# Fitting a minibinder to a DNA repair methyltransferase

The target is a methylated-DNA--protein-cysteine methyltransferase from Gammaproteobacteria: MDVIHTRNYPSPLGELLLGDWQGALVLCDWRIASNGYHSDSRVPQLLNATLQEQATPLLAETVAQLNAYFTGHRRDFDLPVRLVGTPFQEQVWQALRAIPCGKTCSYQDIADAIGNPKATRAVAGAISRNPASVIIPCHRVIGKNGGLTGYNGGTDALYIKERLLALEQGMRELAF

The starting design is a minibinder of 63 residues: SEELRREALAIMAKYPDDKIIQFLAEVLLHVLDHMSPKNPEYQKRVDVIMEHLEMAIDEAEAQ

Co-folded model of the target and the binder:
Amino acid sequence: MDVIHTRNYPSPLGELLLGDWQGALVLCDWRIASNGYHSDSRVPQLLNATLQEQATPLLAETVAQLNAYFTGHRRDFDLPVRLVGTPFQEQVWQALRAIPCGKTCSYQDIADAIGNPKATRAVAGAISRNPASVIIPCHRVIGKNGGLTGYNGGTDALYIKERLLALEQGMRELAF
Amino acid sequence: SEELRREALAIMAKYPDDKIIQFLAEVLLHVLDHMSPKNPEYQKRVDVIMEHLEMAIDEAEAQ
């Protein structure tokens, strides 16, 4: 079996599990209760790999970029990311990468961007299963009425989403 | 704790226009209000937030 090297990153908003598979980031996952989907079991299963806590140059760089992000000094991530899921999930997650820091879009916007405008519910499901939270900006997708839903489930997830959006708004103002 | 709450509020008053300092102080206040001190992750969360706050304050004072 292959190995995903992991490291816990203690952010201001809670702990993230980081995973390095063959020099690509495959996990950035909030250590919070979820409604049944666990990227830290699904990604290893799909890769036929086990998790092993171990420092790597990629994990050190990921930590450095996350530190810069949470202090307002970095708006976007420059990391090798491998998005591990179904073809539909990967298509959705790739579309999320186009949403700029400090901007938001709707679930319908993502469905339109992937050329499947009728797939809004399936898009929301894929977004909630994002294996690389923060790095792949699923928090930038909001409901049509501005509602905060579907961010990895639960009340803690909605708080984290709101706080990430607030942080990014502060970055925009400092950039002028 | 009450001391940390007073410190967070004082920091917010001292840097009213620094959006990153406001963000971090608000996150600290949220933890103090909603997270049980008996939670084994409580002190770790507070320590991480304070470390980021100190860095953000150092940046603000350097400008």
């Amino acid at each position: 079996m292959d190995v995903i090297h992991t490291r816990n990153y203690p952010s201001p908003l809670g702990e993230l599990l980081l995973g390095d598979w063959q020099g690509a980031l495959v996990l950035c996952d909030w250590r919070i209760a979820s409604n049944g989907y666990h990227s830290d079991s699904r990604v290893p299963q799909l890769l036929n790999a086990t998790l092993q806590e171990q420092a790597t140059p990629l994990l050190a760089e990921t930590v450095a970029q996350l530190n810069a992000y949470f202090t307002g000094h970095r708006r976007d991530f420059d990391l090798p990311v491998r998005l591990v899921g179904t073809p539909f999930q990967e298509q959705v997650w790739q579309a999320l990468r186009a949403i700029p820091c400090g901007k938001t879009c709707s679930y319908q916007d993502i469905a339109d961007a992937i050329g499947n405008p009728k797939a809004t519910r399936a898009v929301a499901g894929a977004i909630s299963r994002n294996p690389a939270s923060v790095i792949i900006p699923c928090h930038r997708v909001i409901g049509k009425n501005g509602g905060l839903t579907g961010y990895n489930g639960g009340t803690d997830a909605l708080y984290i989403k709101e706080r990430l959006l607030a942080l990014e708004q502060g970055m925009r103002e400092l950039a002028f | 704790s009450e001391e940390l709450r007073r410190e967070a509020l004082a920091i917010m008053a001292k840097y009213p226009d620094d959006k990153i300092i406001q963000f971090l102080a608000e996150v600290l206040l949220h933890v103090l209000d909603h997270m049980s001190p008996k939670n084994p992750e409580y002190q770790k969360r507070v320590d991480v937030i304070m470390e980021h706050l100190e860095m953000a304050i150092d940046e603000a004072e350097a400008q």

The site combines a target strand and loop running from Tyr9 to Glu15, a helix end and loop from Phe70 to His73, and a helical stretch from Tyr159 to Leu174. The binder lays its second and third helices across this surface.

Every structure and ranking here comes from computational prediction, with no measured affinity behind it. Each variant is made from the baseline, the best design so far, and compared with it. Replacements are always in the binder, and they carry forward only when a variant ranks higher.

## Around target Thr71

The first variant changes isoleucine 20 to methionine. On the binder's second helix, the isoleucine rests against target Thr71, Gly72 and Leu174. The variant ranks higher and becomes the baseline. Methionine keeps the Thr71 contact and trades the others for target Leu167. A flexible, unbranched side chain may fit this space more easily than one that branches next to the backbone.

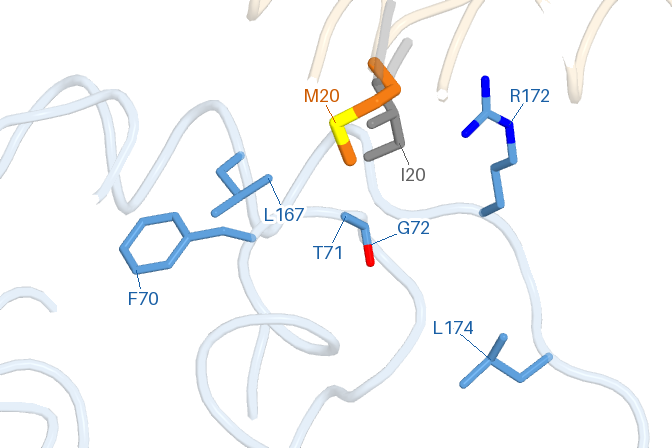
Isoleucine 20 to methionine near target Thr71, Gly72, Leu167 and Leu174, with the old side chain gray, the new one orange and target residues blue. Each close-up shows one of several predicted models, with close polar atoms joined by dashes; the discussion ignores those that don't recur across predictions.

On the third helix, histidine 52 to phenylalanine replaces a ring that touches target Pro12 and Phe70. This ranks higher, so Phe52 joins the baseline. It holds both contacts and adds target Thr71, although binder Val48 loses touch with Pro12. A nonpolar ring probably suits the greasy proline and phenylalanine surfaces better than a polar one.

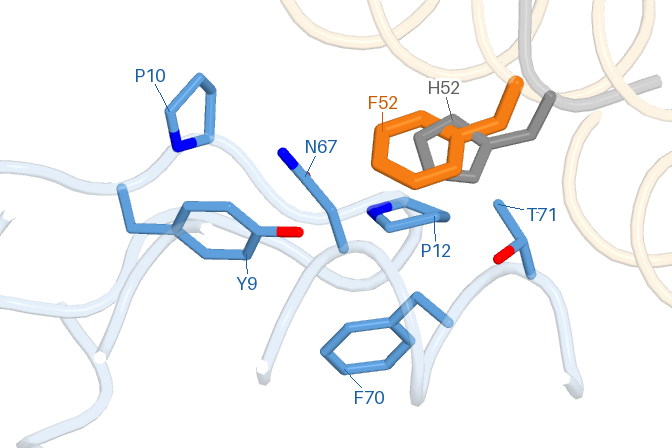
Histidine 52 to phenylalanine, beside target Pro12, Phe70 and Thr71.

Next comes methionine 20 to tyrosine, where the methionine spans target Thr71 and Leu167. The variant ranks far lower. Tyrosine keeps both partners, leans on target Phe70 and hydrogen bonds to its backbone. These contacts do not explain the drop, though a rigid, bulky ring may be hard to accommodate.

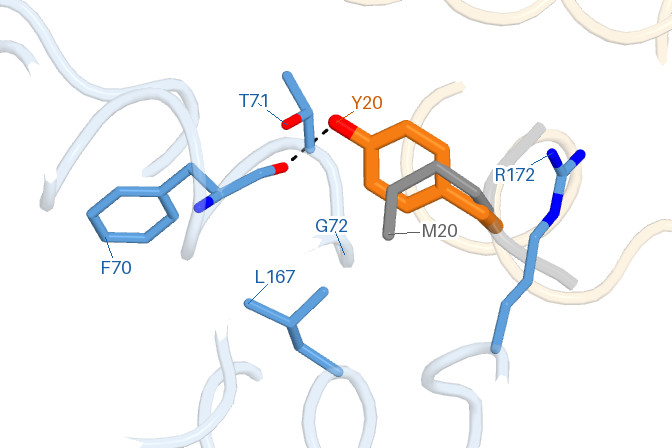
Methionine 20 to tyrosine, with target Phe70, Thr71 and Leu167.

## Between target Leu13 and the Arg163 helix

Binder Phe23, on the second helix, lies against target Leu13, Arg163 and Leu167. Changing phenylalanine 23 to methionine ranks lower. The methionine retains Arg163 and Leu167 and picks up target Ala166, but misses Leu13, while binder Met20 slips off target Thr71. The broad ring seems better able to bridge the target's loop and helix.

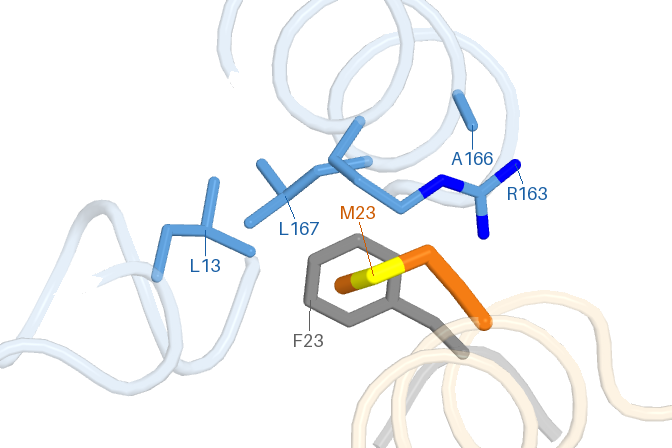
Phenylalanine 23 to methionine, among target Leu13, Arg163, Ala166 and Leu167.

Farther along that binder helix, valine 27 to methionine comes paired with histidine 30 to tryptophan. The valine touches target Leu13, and the histidine target Tyr159. Together they rank much lower. Both contacts survive, and Met27 also reaches target Pro12. Two larger side chains may crowd the interface, but neither can be blamed individually.

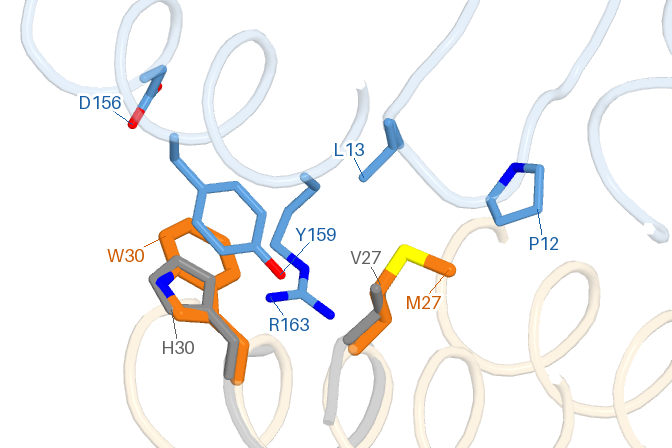
Valine 27 to methionine and histidine 30 to tryptophan, near target Pro12, Leu13 and Tyr159.

## Along the target's Pro12 loop

Arginine 45 to tyrosine alters a third-helix residue that hydrogen bonds to the backbone of target Pro12 and rests on target Gly14. The result ranks lower. Tyrosine still covers Gly14 but makes no such bond, which is the likely cost.

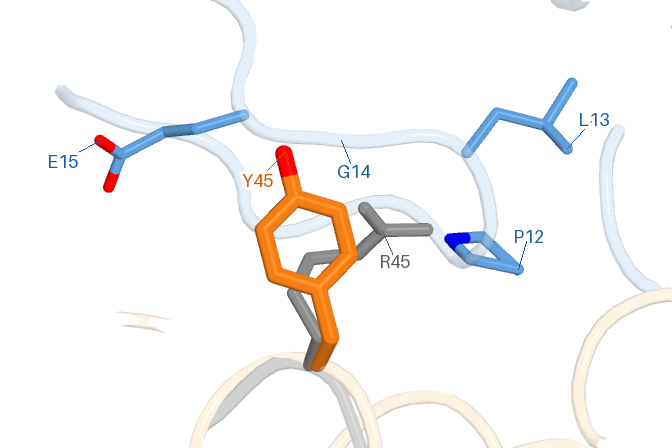
Arginine 45 to tyrosine, beside target Pro12, Leu13, Gly14 and Glu15.

Arginine 45 to leucine starts from the same backbone bond and Gly14 contact. This variant ranks far below the baseline. Leucine only grazes target Ser11, Pro12 and Gly14. Its side chain cannot hydrogen bond and appears too short to pack well here, which may explain the steeper fall.

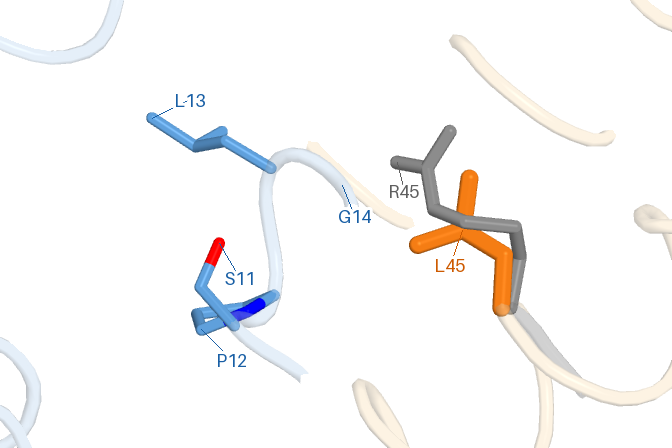
Arginine 45 to leucine, with target Ser11, Pro12 and Gly14.

One helical turn away, binder Val48 sits on target Pro10 and Ser11. With valine 48 to methionine, the design ranks lower. The longer chain adds target Tyr9 and Pro12, but its neighbors lose ground: binder Leu24 leaves Pro12, binder Arg45 loses its backbone bond, and binder Lys44 loses its salt bridge to target Glu15. The added bulk probably disrupts more than it contributes.

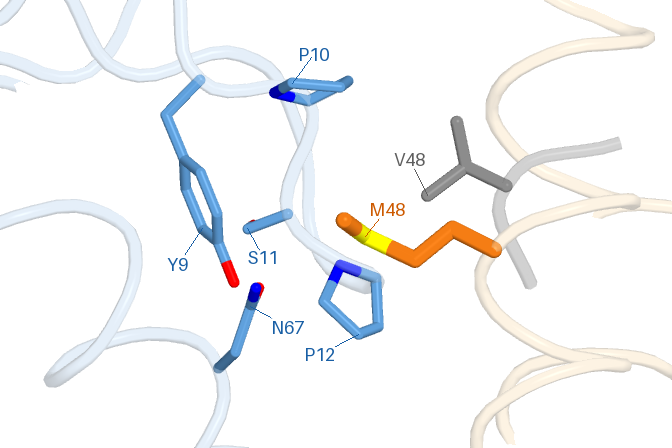
Valine 48 to methionine, near target Tyr9, Pro10, Ser11 and Pro12.

## On either side of target Leu167

Phenylalanine 23 to isoleucine revisits the ring that joins target Leu13, Arg163 and Leu167. It ranks lower. Isoleucine touches only target Ala166 and Leu167, while binder Val27 picks up Arg163. Being hydrophobic is apparently not enough without the ring's reach.

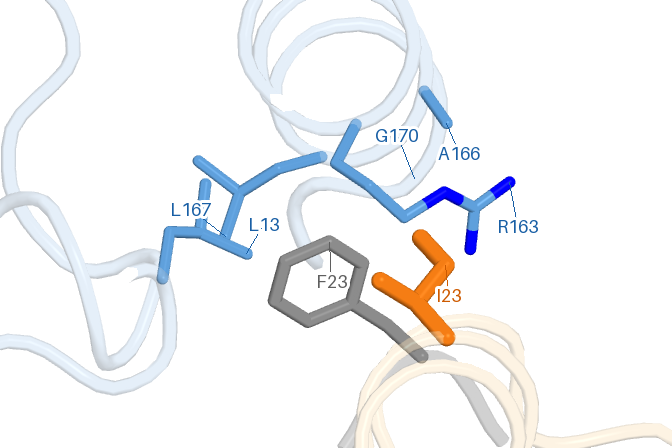
Phenylalanine 23 to isoleucine, with target Leu13, Arg163, Ala166 and Leu167.

Methionine 20 to glutamine puts a polar side chain of similar length where methionine meets target Thr71 and Leu167. The variant ranks about level, and the baseline keeps Met20. Glutamine stays on Thr71, gives up Leu167 and hydrogen bonds to the backbone of target Phe70. That bond may offset the lost packing, suggesting that a slim, flexible shape matters more here than strict hydrophobicity.

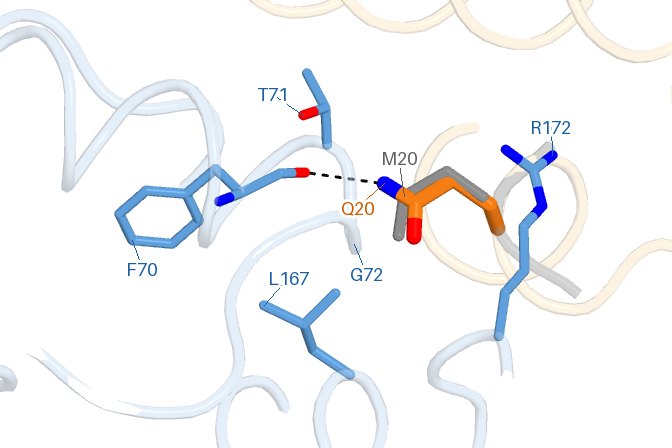
Methionine 20 to glutamine, beside target Phe70, Thr71 and Leu167.

Another variant combines methionine 20 to glutamine with phenylalanine 23 to leucine. Between them, the old residues cover target Thr71, Leu167, Leu13 and Arg163. The pair ranks far lower. Gln20 touches Thr71 without the backbone bond, and Leu23 reaches just target Ala166 and Leu167. Since glutamine alone changes little, losing the ring is the likelier cause, although the replacements may compound each other.

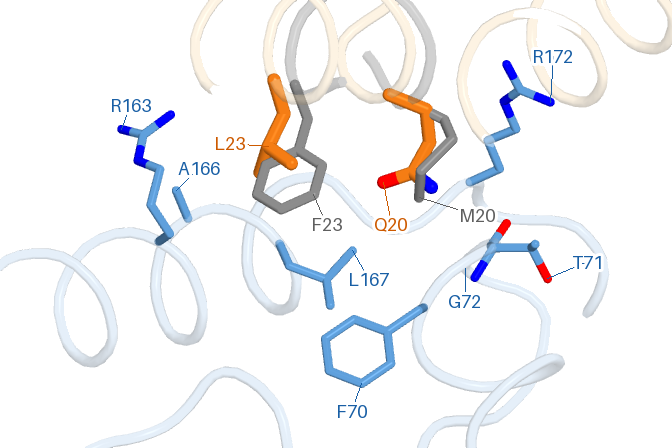
Methionine 20 to glutamine and phenylalanine 23 to leucine, near target Thr71, Arg163, Ala166 and Leu167.

## The rim near target Arg172

Alanine 56 to aspartate adds a charge on the third helix, where the alanine only brushes target Arg172. The design ranks much lower. Aspartate makes scant contact with target Thr71, and binder Met20 gains target Gly72. The contacts offer little explanation, but a carboxylate partly shielded from water, with no partner, could be costly.

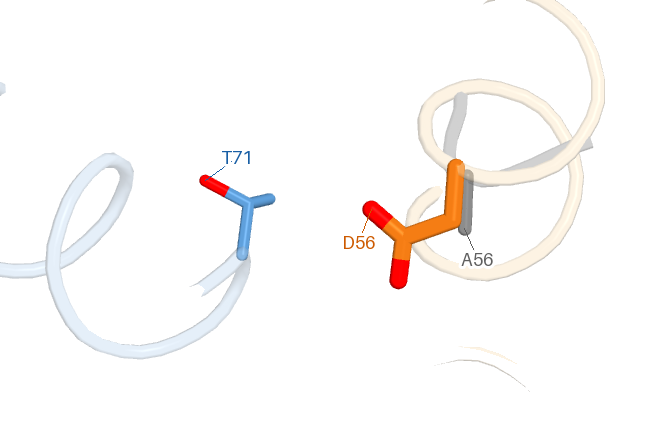
Alanine 56 to aspartate, next to target Thr71.

In a binder loop, aspartate 18 to glutamate lengthens a side chain that forms a salt bridge with target Arg172. The ranking is essentially unchanged, and Asp18 stays. Glutamate finds no consistent partner on the target, so this peripheral salt bridge probably contributes little.

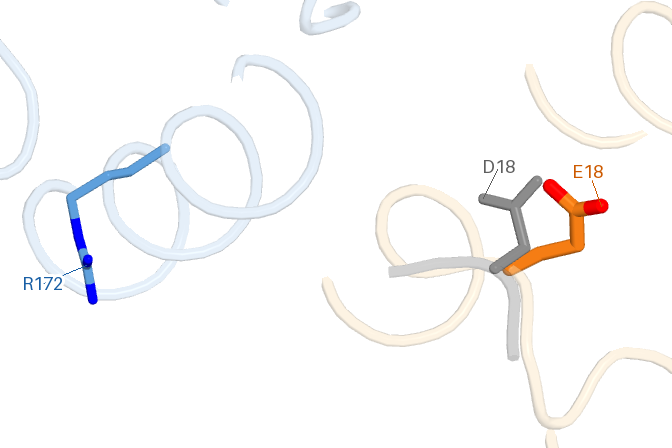
Aspartate 18 to glutamate, with target Arg172.

## Across the middle of the site

Methionine 20 to serine and valine 27 to aspartate together make two nonpolar positions polar. The methionine contacts target Thr71 and Leu167, and the valine target Leu13. This variant ranks far lower. Ser20 hydrogen bonds to the Thr71 backbone, while Asp27 hydrogen bonds to target Tyr159 and forms a salt bridge with target Arg163. However, the old packing disappears at both positions, and binder Phe52 loses Thr71. The new bonds probably cannot repay those losses and the cost of stripping water from polar groups, though each replacement's share is unknown.

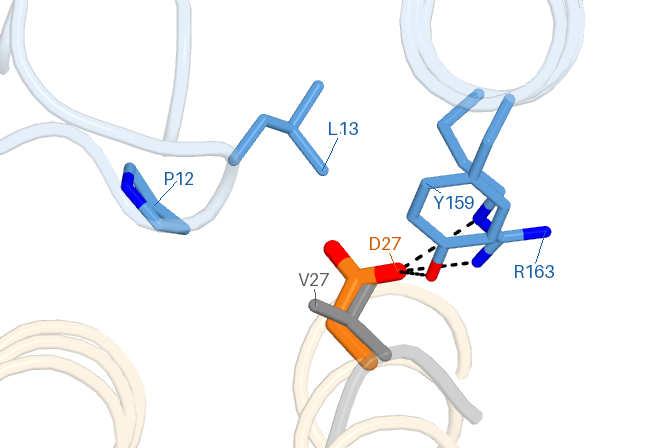
Valine 27 to aspartate, among target Pro12, Leu13, Tyr159 and Arg163.

Arginine 45 to histidine returns to the residue that bonds to the target's Pro12 backbone and covers its Gly14. It ranks on a par with the baseline, which retains Arg45. Histidine loses the Gly14 contact but preserves the hydrogen bond. Tyrosine and leucine both lack that bond and both rank lower, so it looks like this position's main contribution.

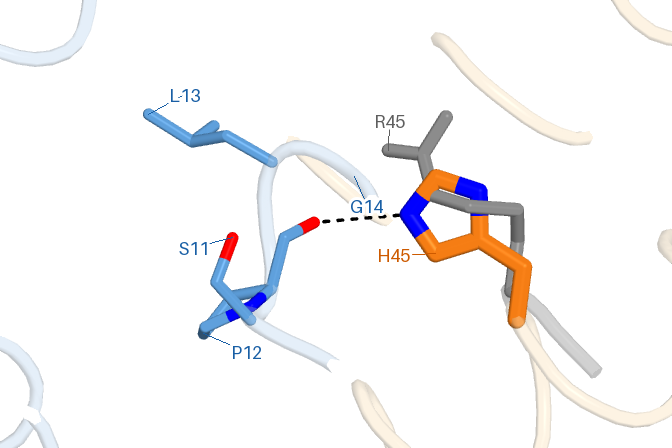
Arginine 45 to histidine, beside target Ser11, Pro12, Leu13 and Gly14.

Phenylalanine 23 to aspartate places a short acid where the ring meets target Leu13, Arg163 and Leu167. The variant ranks far lower, and the prediction cannot place it reliably enough to describe contacts. Even with an arginine nearby, a charge is probably a poor match for a patch lined by leucines.

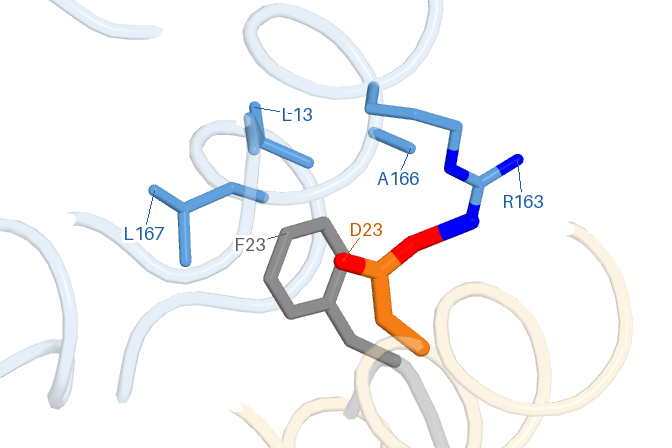
Phenylalanine 23 to aspartate, with target Leu13, Arg163 and Leu167.

## The edges at target Gly170, Tyr159 and His73

Lysine 19 to tyrosine, on the second helix, comes with alanine 56 to valine, on the third. The lysine rests on target Gly170, while the alanine skims target Arg172. The variant ranks higher, and both replacements enter the baseline. Tyr19 spreads over target Gly170, Met171 and Leu174, Val56 meets target Thr71, and binder Met20 adds target Gly72. Glycine leaves room on a helix surface for a flat ring, and valine can nestle against a threonine's methyl group. Either effect, or both, could account for the gain.

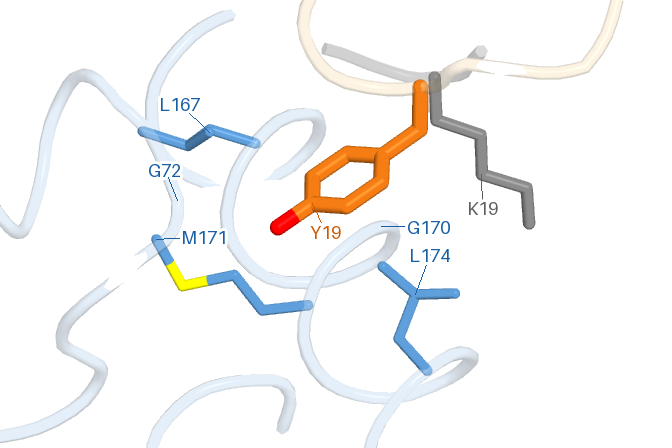
Lysine 19 to tyrosine, near target Gly170, Met171 and Leu174.

Histidine 30 to leucine replaces the second-helix ring that lies against target Tyr159. It ranks lower than the new baseline. Leucine keeps Tyr159 and adds target Arg163, so the contacts alone do not explain the result. Histidine's flat shape or polarity may suit this edge better.

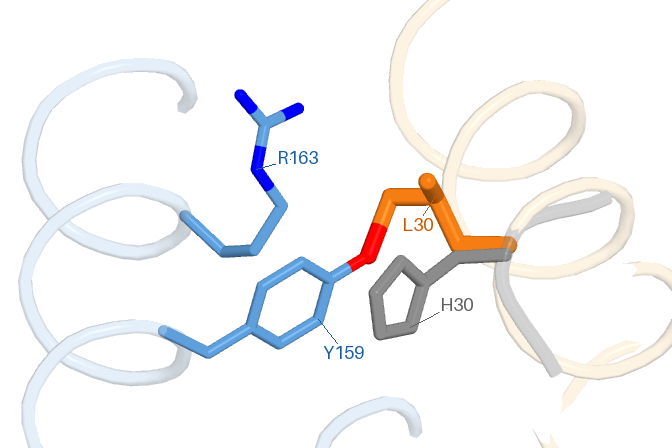
Histidine 30 to leucine, beside target Tyr159 and Arg163.

Histidine 30 to phenylalanine is paired with glutamate 59 to leucine. The histidine touches target Tyr159, while the third-helix glutamate lies against target His73 and hydrogen bonds to it. The combination ranks lower. Phe30 maintains the Tyr159 contact, but Leu59 hardly reaches His73. Losing that hydrogen bond is a plausible cause, though the change at position 30 may also contribute.

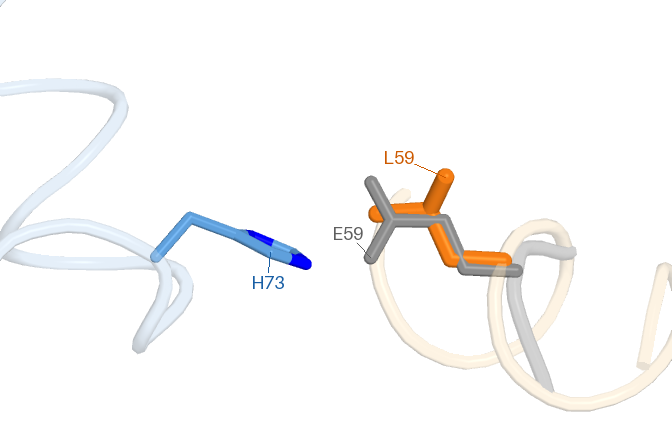
Glutamate 59 to leucine, next to target His73.

## What this target wants from a binder

The best design overall carries lysine 19 to tyrosine, isoleucine 20 to methionine, histidine 52 to phenylalanine and alanine 56 to valine. It ranks far higher than the starting design, and its interface is predicted with confidence.

Its sequence is: SEELRREALAIMAKYPDDYMIQFLAEVLLHVLDHMSPKNPEYQKRVDVIMEFLEMVIDEAEAQ

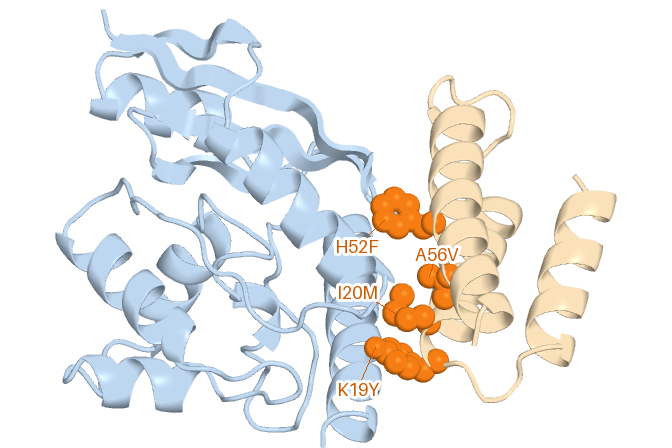
The whole final complex, with the target pale blue, the binder pale orange and the side chains that differ from the start as orange spheres.

The predictions favor a largely nonpolar center built around two binder rings. Phe23 bridges target Leu13, Arg163 and Leu167, and every alternative tried there ranks lower. Phe52 covers target Pro12, Asn67, Phe70 and Thr71. Beside them, binder position 20 does best with a long, flexible side chain, either methionine or glutamine. Tyrosine at 19 and valine at 56 are favored as a pair that extends the packing outward.

Near the target's Pro12 loop, the predictions support keeping compact valines at binder positions 27 and 48, although 27 is only ever changed alongside another residue. Position 45 calls for a donor that reaches the target backbone, such as arginine or histidine. At the edges, the favored design retains binder His30 against target Tyr159 and binder Glu59 against target His73, along with salt bridges from binder Glu26 and Lys44 to target Arg163 and Glu15, respectively.

The predictions argue against a bulky ring at binder position 20, extra length at 48, aspartate at 23 or 56, and trading central packing for polar bonds. Several variants gain contacts and still rank lower, so a new contact is best judged together with what the replacement and its neighbors give up.